The target is YedF from Facklamia, a sulfurtransferase-like selenium metabolism protein; the sequence used may cover just one domain. Its site is an acid-rich surface where a helix meets neighboring loops and a strand. The starting design, a 72-residue minibinder, faced it with helices 2 and 3.

Target sequence: MAEYIVVINSDKLGSGNDDLGHTLMKSFVSVLAQAEELPKEVILYNGGVLLAKEGADTVEDLQSLADKGVSVKACGTCTSFYEMKDHLAVGEETNMRYILDAQRTAAKVVYPA

Starting binder: PSLPERHIRISRETLQAVQQNKFSKAEIKAIRKEMMRQSTLVRRAMKKAGEDLKEFNQRMHVIREQIKALGQ

This is the structural model for those sequences.
Amino acid sequence: MAEYIVVINSDKLGSGNDDLGHTLMKSFVSVLAQAEELPKEVILYNGGVLLAKEGADTVEDLQSLADKGVSVKACGTCTSFYEMKDHLAVGEETNMRYILDAQRTAAKVVYPA
Amino acid sequence: PSLPERHIRISRETLQAVQQNKFSKAEIKAIRKEMMRQSTLVRRAMKKAGEDLKEFNQRMHVIREQIKALGQ
């Protein structure tokens, strides 16, 4: 397990076409779940929390990461905003202090956007 | 049988049905999605009861991967 974390702030990878962005984010999460070197943690905030919402096509791959010991964290303010606190299918809620500290102390931060 | 063991049994029966029948790729994807939804509910119940998730997660992971392979 590598010493990097992944921080995701949107359900769309990159800016431009939204449908393409969603397709790319789904692909990114799928590739991450199959990677030989897994991250220590995946942190989701803003639109990124939607990837862990019940019914999202990314839930299976995020759960696969969690099954393999990867910590999955979702910003509680964000899950509250999207009214998904009872619909978080994968991971645990966290707060902005944790998210700052995780990014500040990680050996490497992979920030797809 | 406990809720987690019942879900594992039903999930294994589902795998057997997929192995023995011709489901479309779309149907297998729908089956995987529903199985994931039910597993999430079971995990929430186990957490509330203070039960460890490691064995459940491991057993369900194997079943899900086997069904996924049949839909490819």

All structures and shifts in binding were predicted by computation, and none was confirmed by measurement. Every change was made in the binder, and each mutant was compared with the parent, the best design up to that point.

## Mutant 1: R44→H and R64→F

Binder R44, in helix 2, hydrogen-bonded to the backbone of target D86 and L88, while R64, in helix 3, formed a salt bridge with target D67. The mutant was predicted to be a worse binder than the parent. It could not be placed reliably, perhaps because rings lack arginine's reach and dependable positive charge.

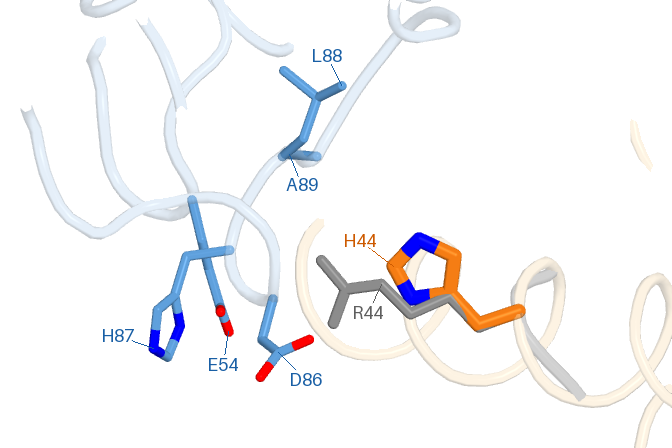
R44→H overlaid on the parent's pose near target D86 and L88, with the old side chain gray, the new one orange and target residues blue. Only one of the repeated predictions is pictured each time, with dashes for its possible hydrogen bonds; a bond that most other predictions lack is treated as absent in the text.

## Mutant 2: R44→F and R64→N

The same binder arginines, partners of the target's D86/L88 backbone and D67, became phenylalanine and asparagine. This design was predicted to bind more weakly, and its position was uncertain. Phenylalanine's side chain cannot donate a hydrogen bond and asparagine cannot form a salt bridge, so either could have been responsible.

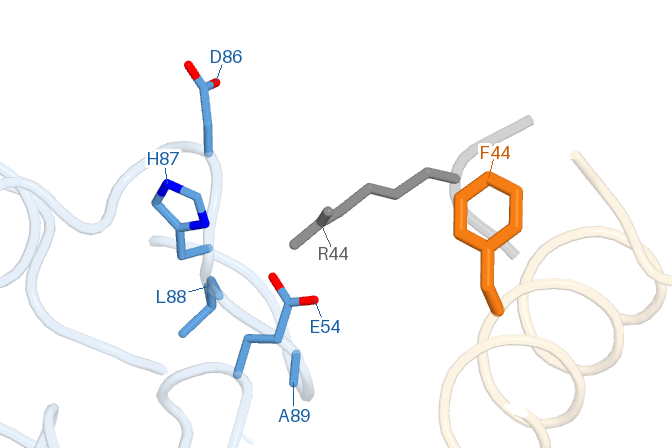
R44→F overlaid on the parent's pose near target D86, H87 and L88.

## Mutant 3: R32→Q and K68→P

Binder R32, in helix 2, paired with target E60, and binder K68, in helix 3, grazed target Q34 and D61. The computed effect on binding was unfavorable, and no dependable complex emerged. Losing the charge pair and disturbing the helix with proline were both plausible causes.

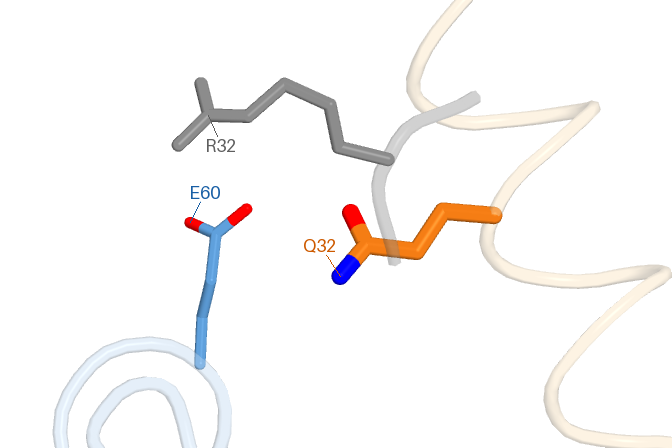
R32→Q overlaid on the parent's pose beside target E60.

## Mutant 4: T40→F

Binder T40, in helix 2, rested against target A89. With phenylalanine there, the prediction was much tighter binding. The ring kept A89 and also reached target E54 and H87, probably covering loop surface that threonine was too small to fill. Although binder R44 lost its hydrogen bond to the target's L88 backbone, this mutant became the parent.

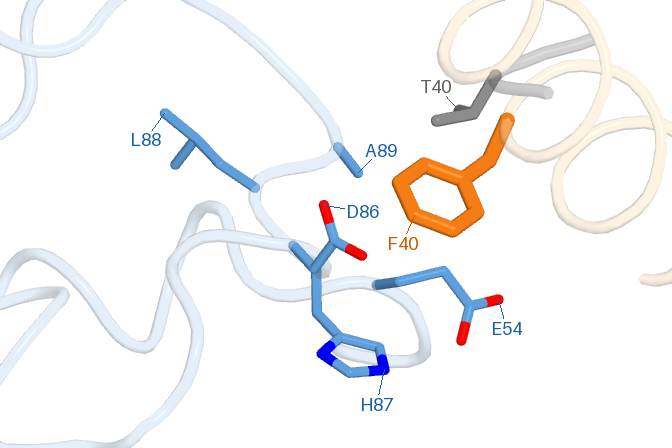
T40→F among target E54, H87 and A89.

## Mutant 5: R43→A

Binder R43, in helix 2, only brushed target Q63 and A89 in the new parent. Under R43→A, predicted binding was far worse, and the binder had no well-defined placement. Such light contact hardly explained the loss, though arginine's charge may have helped near an acidic surface.

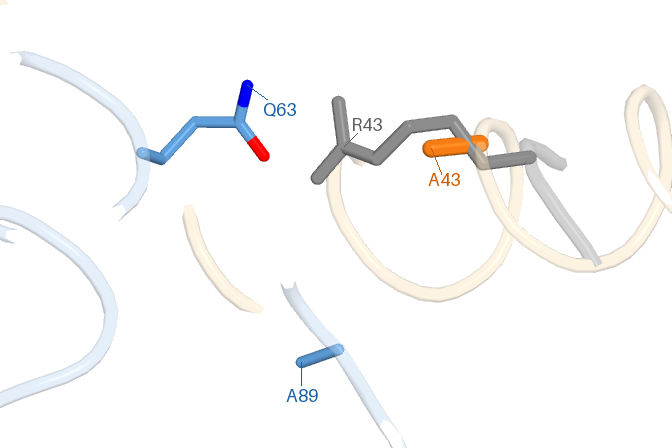
R43→A overlaid on the parent's pose near target Q63 and A89.

## Mutant 6: N57→I

Binder N57, in helix 3, lay lightly against target Q63 and D67. The isoleucine mutant was modelled as a much worse binder than the parent. Its docking was uncertain, but a branched hydrocarbon may have been a poor neighbor for these polar side chains.

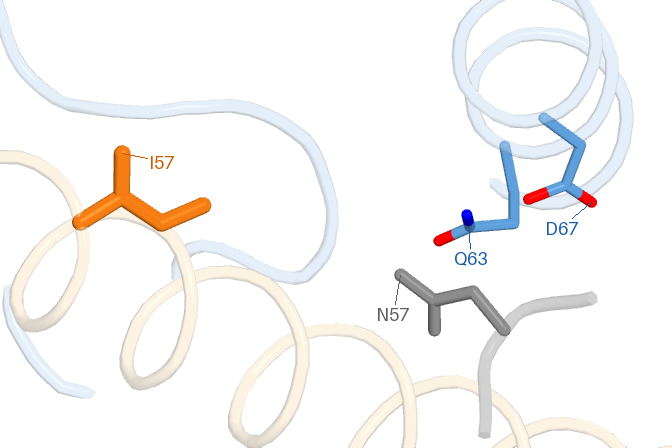
N57→I overlaid on the parent's pose near target Q63 and D67.

## Mutant 7: N57→Y

Binder N57, at the edge of target Q63 and D67, next became tyrosine. This design was expected to bind far more weakly, and it had no trustworthy pose. Together with isoleucine, it suggested that the position favored a compact polar residue, and that a hydroxyl on a large ring was no substitute.

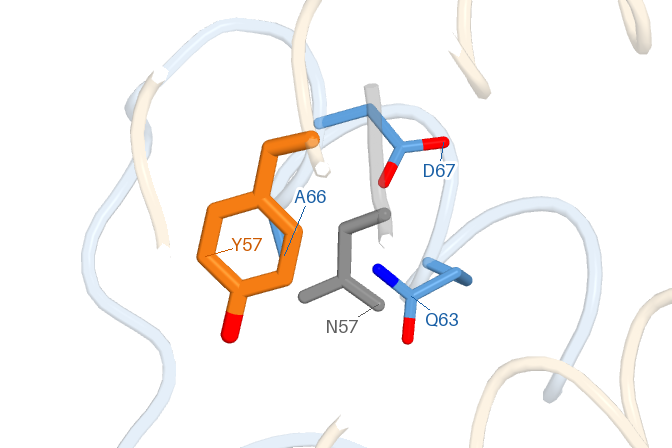
N57→Y near target Q63, A66 and D67.

## Mutant 8: R37→K and R43→Y

In helix 2, binder R37 skimmed target E54, and R43 skimmed target Q63 and A89. The predicted effect was strongly unfavorable, with the complex left unresolved. Lysine preserved the charge at 37, so the earlier alanine result made R43 the likelier cause, though R37→K was never tested alone.

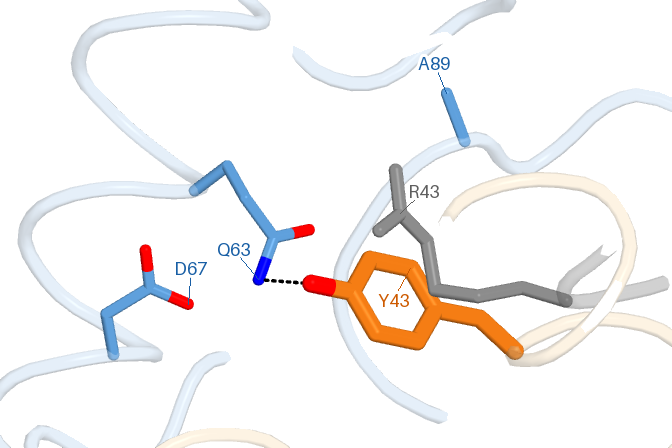
R43→Y near target Q63, D67 and A89.

## Mutant 9: P1→E and E51→I

Binder P1 and E51 were both in loops, and neither touched the target consistently. Introducing the pair gave tighter predicted binding. The new residues also stayed off the target, so contacts did not explain the gain or show which change mattered. Both were carried forward.

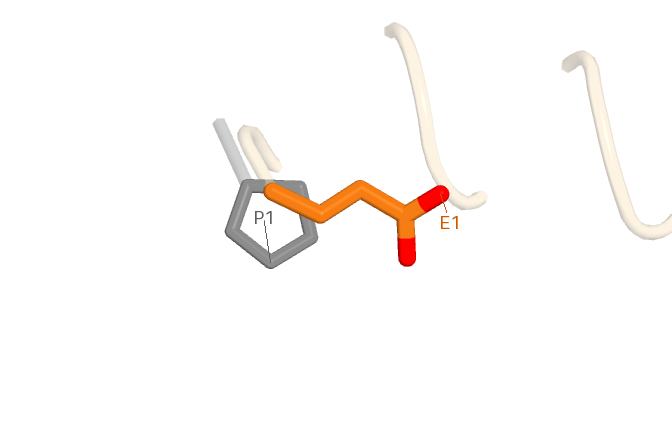
P1→E, with no target residue near enough to draw.

## Mutant 10: R64→K and E65→L

In helix 3, binder R64 held its salt bridge to target D67, and E65 just reached target S64. With these changes, computed binding was far worse and the pose was unreliable. Keeping a positive charge was not enough in this pair: arginine's broad, forked tip may have mattered, or leucine may have done the damage.

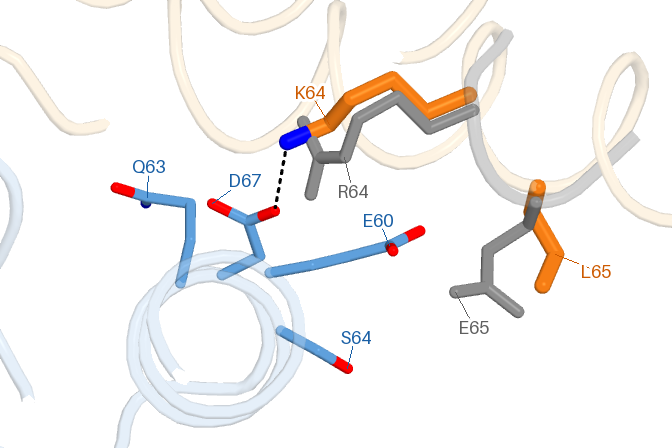
R64→K and E65→L near target E60, Q63, S64 and D67.

## Mutant 11: Q20→E and S39→E

Binder Q20, in helix 1, and S39, in helix 2, had no lasting contact with the target. The mutant was predicted to be a better binder and became the parent. Neither glutamate engaged the target, but binder K47 gained a hydrogen bond to the backbone of target G91, and binder N57 settled against target D67. An indirect effect on how the helices sat was possible, with neither change separable from the other.

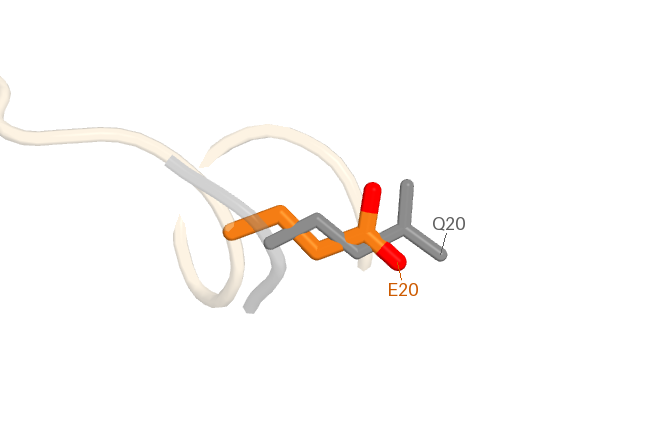
Q20→E, with no target residue within drawing range.

## Mutant 12: T14→V and K22→G

Binder T14, in helix 1, and K22, in a loop, both lay outside the interface. This design was predicted to bind about as strongly as the parent, which was retained. Valine and glycine formed no regular target contacts either, consistent with some tolerance away from the binding face.

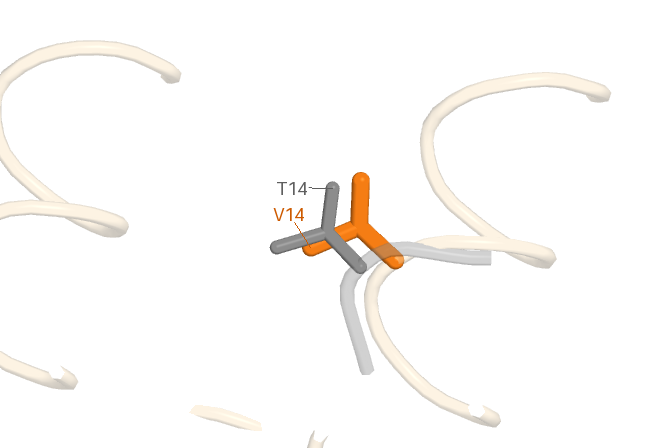
T14→V, with no target residue close enough to show.

## Mutant 13: M36→K and K47→N

Binder M36, in helix 2, nestled against target V59, E60 and Q63. Further along, K47 paired with target E92 and hydrogen-bonded to the G91 backbone. The computational call was strongly unfavorable, and no credible docking was found. Lysine put a charge into a largely nonpolar contact, while asparagine gave up both reach and charge; either could have been costly.

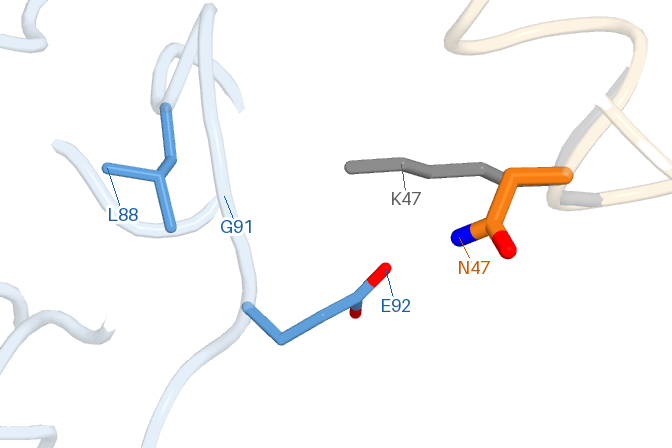
K47→N overlaid on the parent's pose near target L88, G91 and E92.

## Mutant 14: I8→L and V62→E

Binder I8, in helix 1, and V62, in helix 3, made no persistent target contacts. With both replaced, the prediction was much looser binding. The new side chains stayed clear of the target, yet binder K47 lost its bond to target G91 and binder N57 lost its packing against target D67. This suggested a shift within the binder itself.

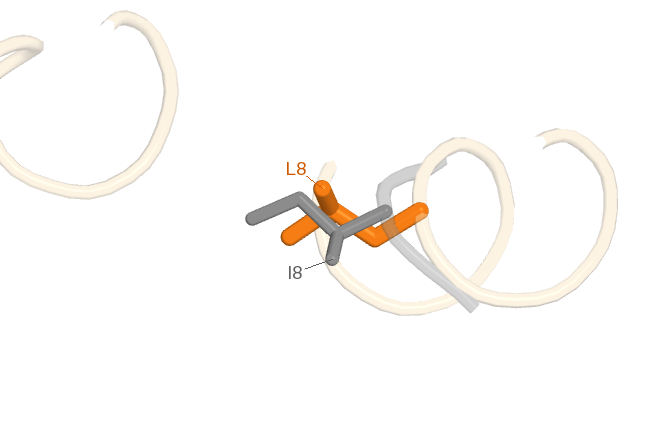
I8→L, with no target residue near enough to appear.

## Mutant 15: K22→G and V62→E

Neither the binder's loop residue K22 nor its helical V62 engaged the target. Under this pair, modelled binding was worse. Both positions remained outside the interface, but binder N57 again lost its hold on target D67. Since K22→G had appeared in a neutral mutant, V62→E was the stronger suspect.

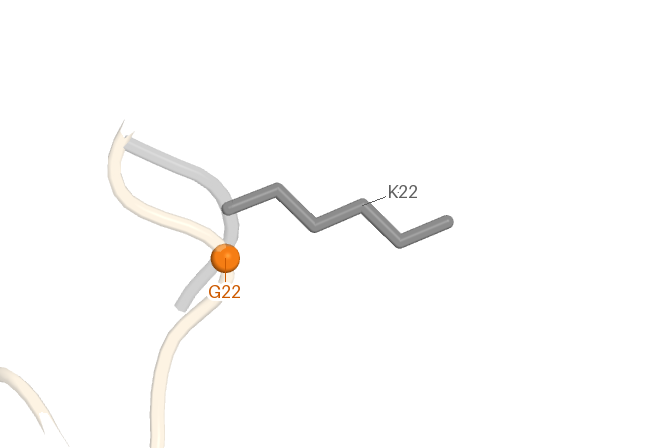
K22→G, with no target residue close enough to draw.

## Mutant 16: R44→K and V62→E

Binder R44 hydrogen-bonded to the backbone of target D86, while V62 stood apart from the target. The mutant was predicted to be a worse binder. Lysine kept the D86 bond, as a long, flexible donor might, but binder K47 and N57 lost their respective contacts with target G91 and D67. The decline could not be assigned to lysine.

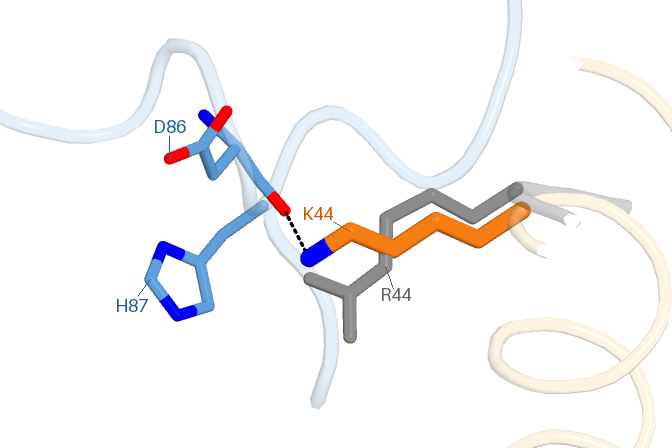
R44→K beside target D86 and H87.

## Mutant 17: V62→E

Binder V62, which had no regular partner on the target, was changed alone. This design was expected to bind more weakly. The glutamate gained no contact, and binder N57 lost its packing against target D67, as in every mutant carrying V62→E. Valine may have helped position helix 3, or the extra negative charge may have been unwelcome near an acidic target.

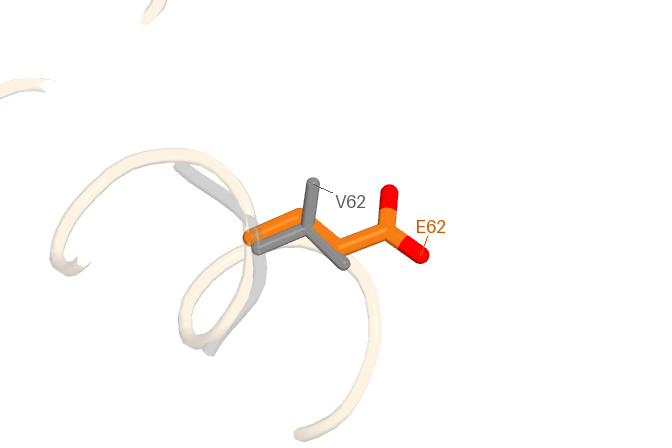
V62→E, with no target residue in range to be shown.

## Mutant 18: R32→Y and N57→H

Binder R32 formed the salt bridge to target E60, and N57 sat against target D67. The predicted effect was strongly unfavorable, with no reliable pose. Tyrosine removed a charge pair and histidine put another bulkier residue at 57. Both fit earlier losses, but their shares were unknown.

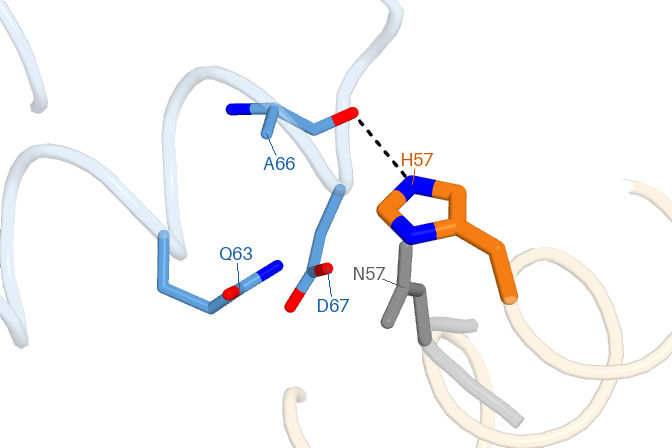
N57→H near target Q63, A66 and D67.

## Mutant 19: R43→Y and R44→Y

Binder R43 leaned on target Q63, and R44 bonded to the backbone of target D86. With tyrosine at both positions, the prediction was much looser binding, and the placement was uncertain. Trading flexible, positive side chains for rigid rings probably suited this acidic surface poorly.

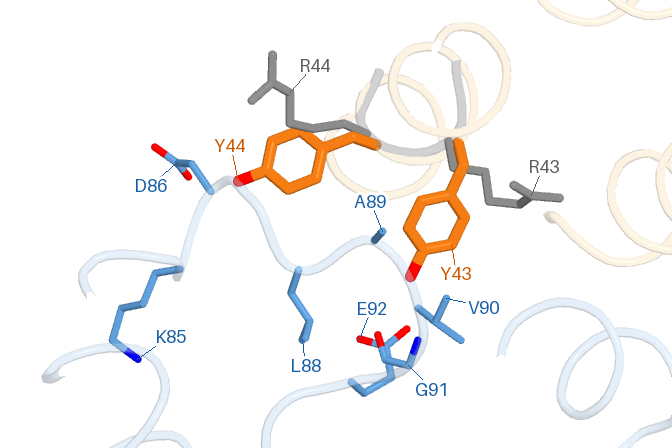
R43→Y and R44→Y overlaid on the parent's pose near target D86, L88, A89 and E92.

## The resulting design

The best design was mutant 11, carrying P1→E, Q20→E, S39→E, T40→F and E51→I. It was predicted to bind far better than the start, and its interface was modelled with confidence.

Final binder: ESLPERHIRISRETLQAVQENKFSKAEIKAIRKEMMRQEFLVRRAMKKAGIDLKEFNQRMHVIREQIKALGQ

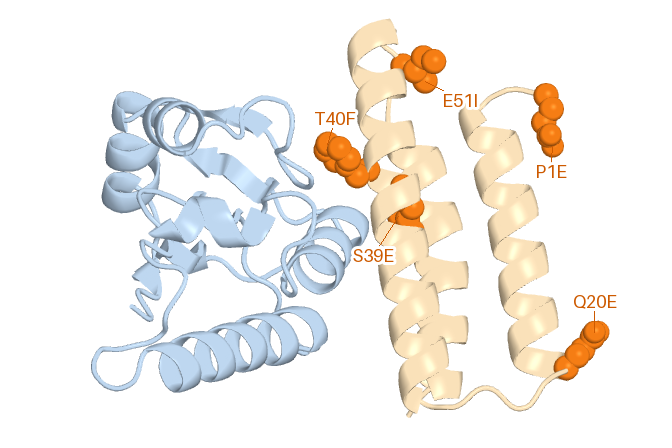
The whole final complex, with the target pale blue, the binder pale orange and side chains that differ from the start as orange spheres.

## What the target wants

The predictions favored nonpolar packing from helix 2, surrounded by positive side chains. Binder F40 covered target E54, H87 and A89, and was the only change shown to improve predicted binding by itself. Binder M36 lay against target V59, E60 and Q63.

Around them, binder R32, K47, R64 and K68 formed salt bridges with target E60, E92, D67 and D61, respectively. Long hydrogen-bond donors suited the target's loop backbone, with binder R44 reaching D86 and K47 reaching G91. Most evidence for these positions came from paired changes, so their individual weights remained uncertain.

The predictions also favored arginine at binder 43, beside target Q63, and compact, polar asparagine at 57, beside target D67, even when those contacts looked slight. Binder H61, never varied, hydrogen-bonded to target D67 and lay against target S64 and K68.

The models argued against removing the interface's positive charges, swapping its arginines for rings, adding bulk at binder 57 or replacing V62 with glutamate. Positions away from the target moved predicted binding in both directions, so a lack of contact did not make a residue safe to change.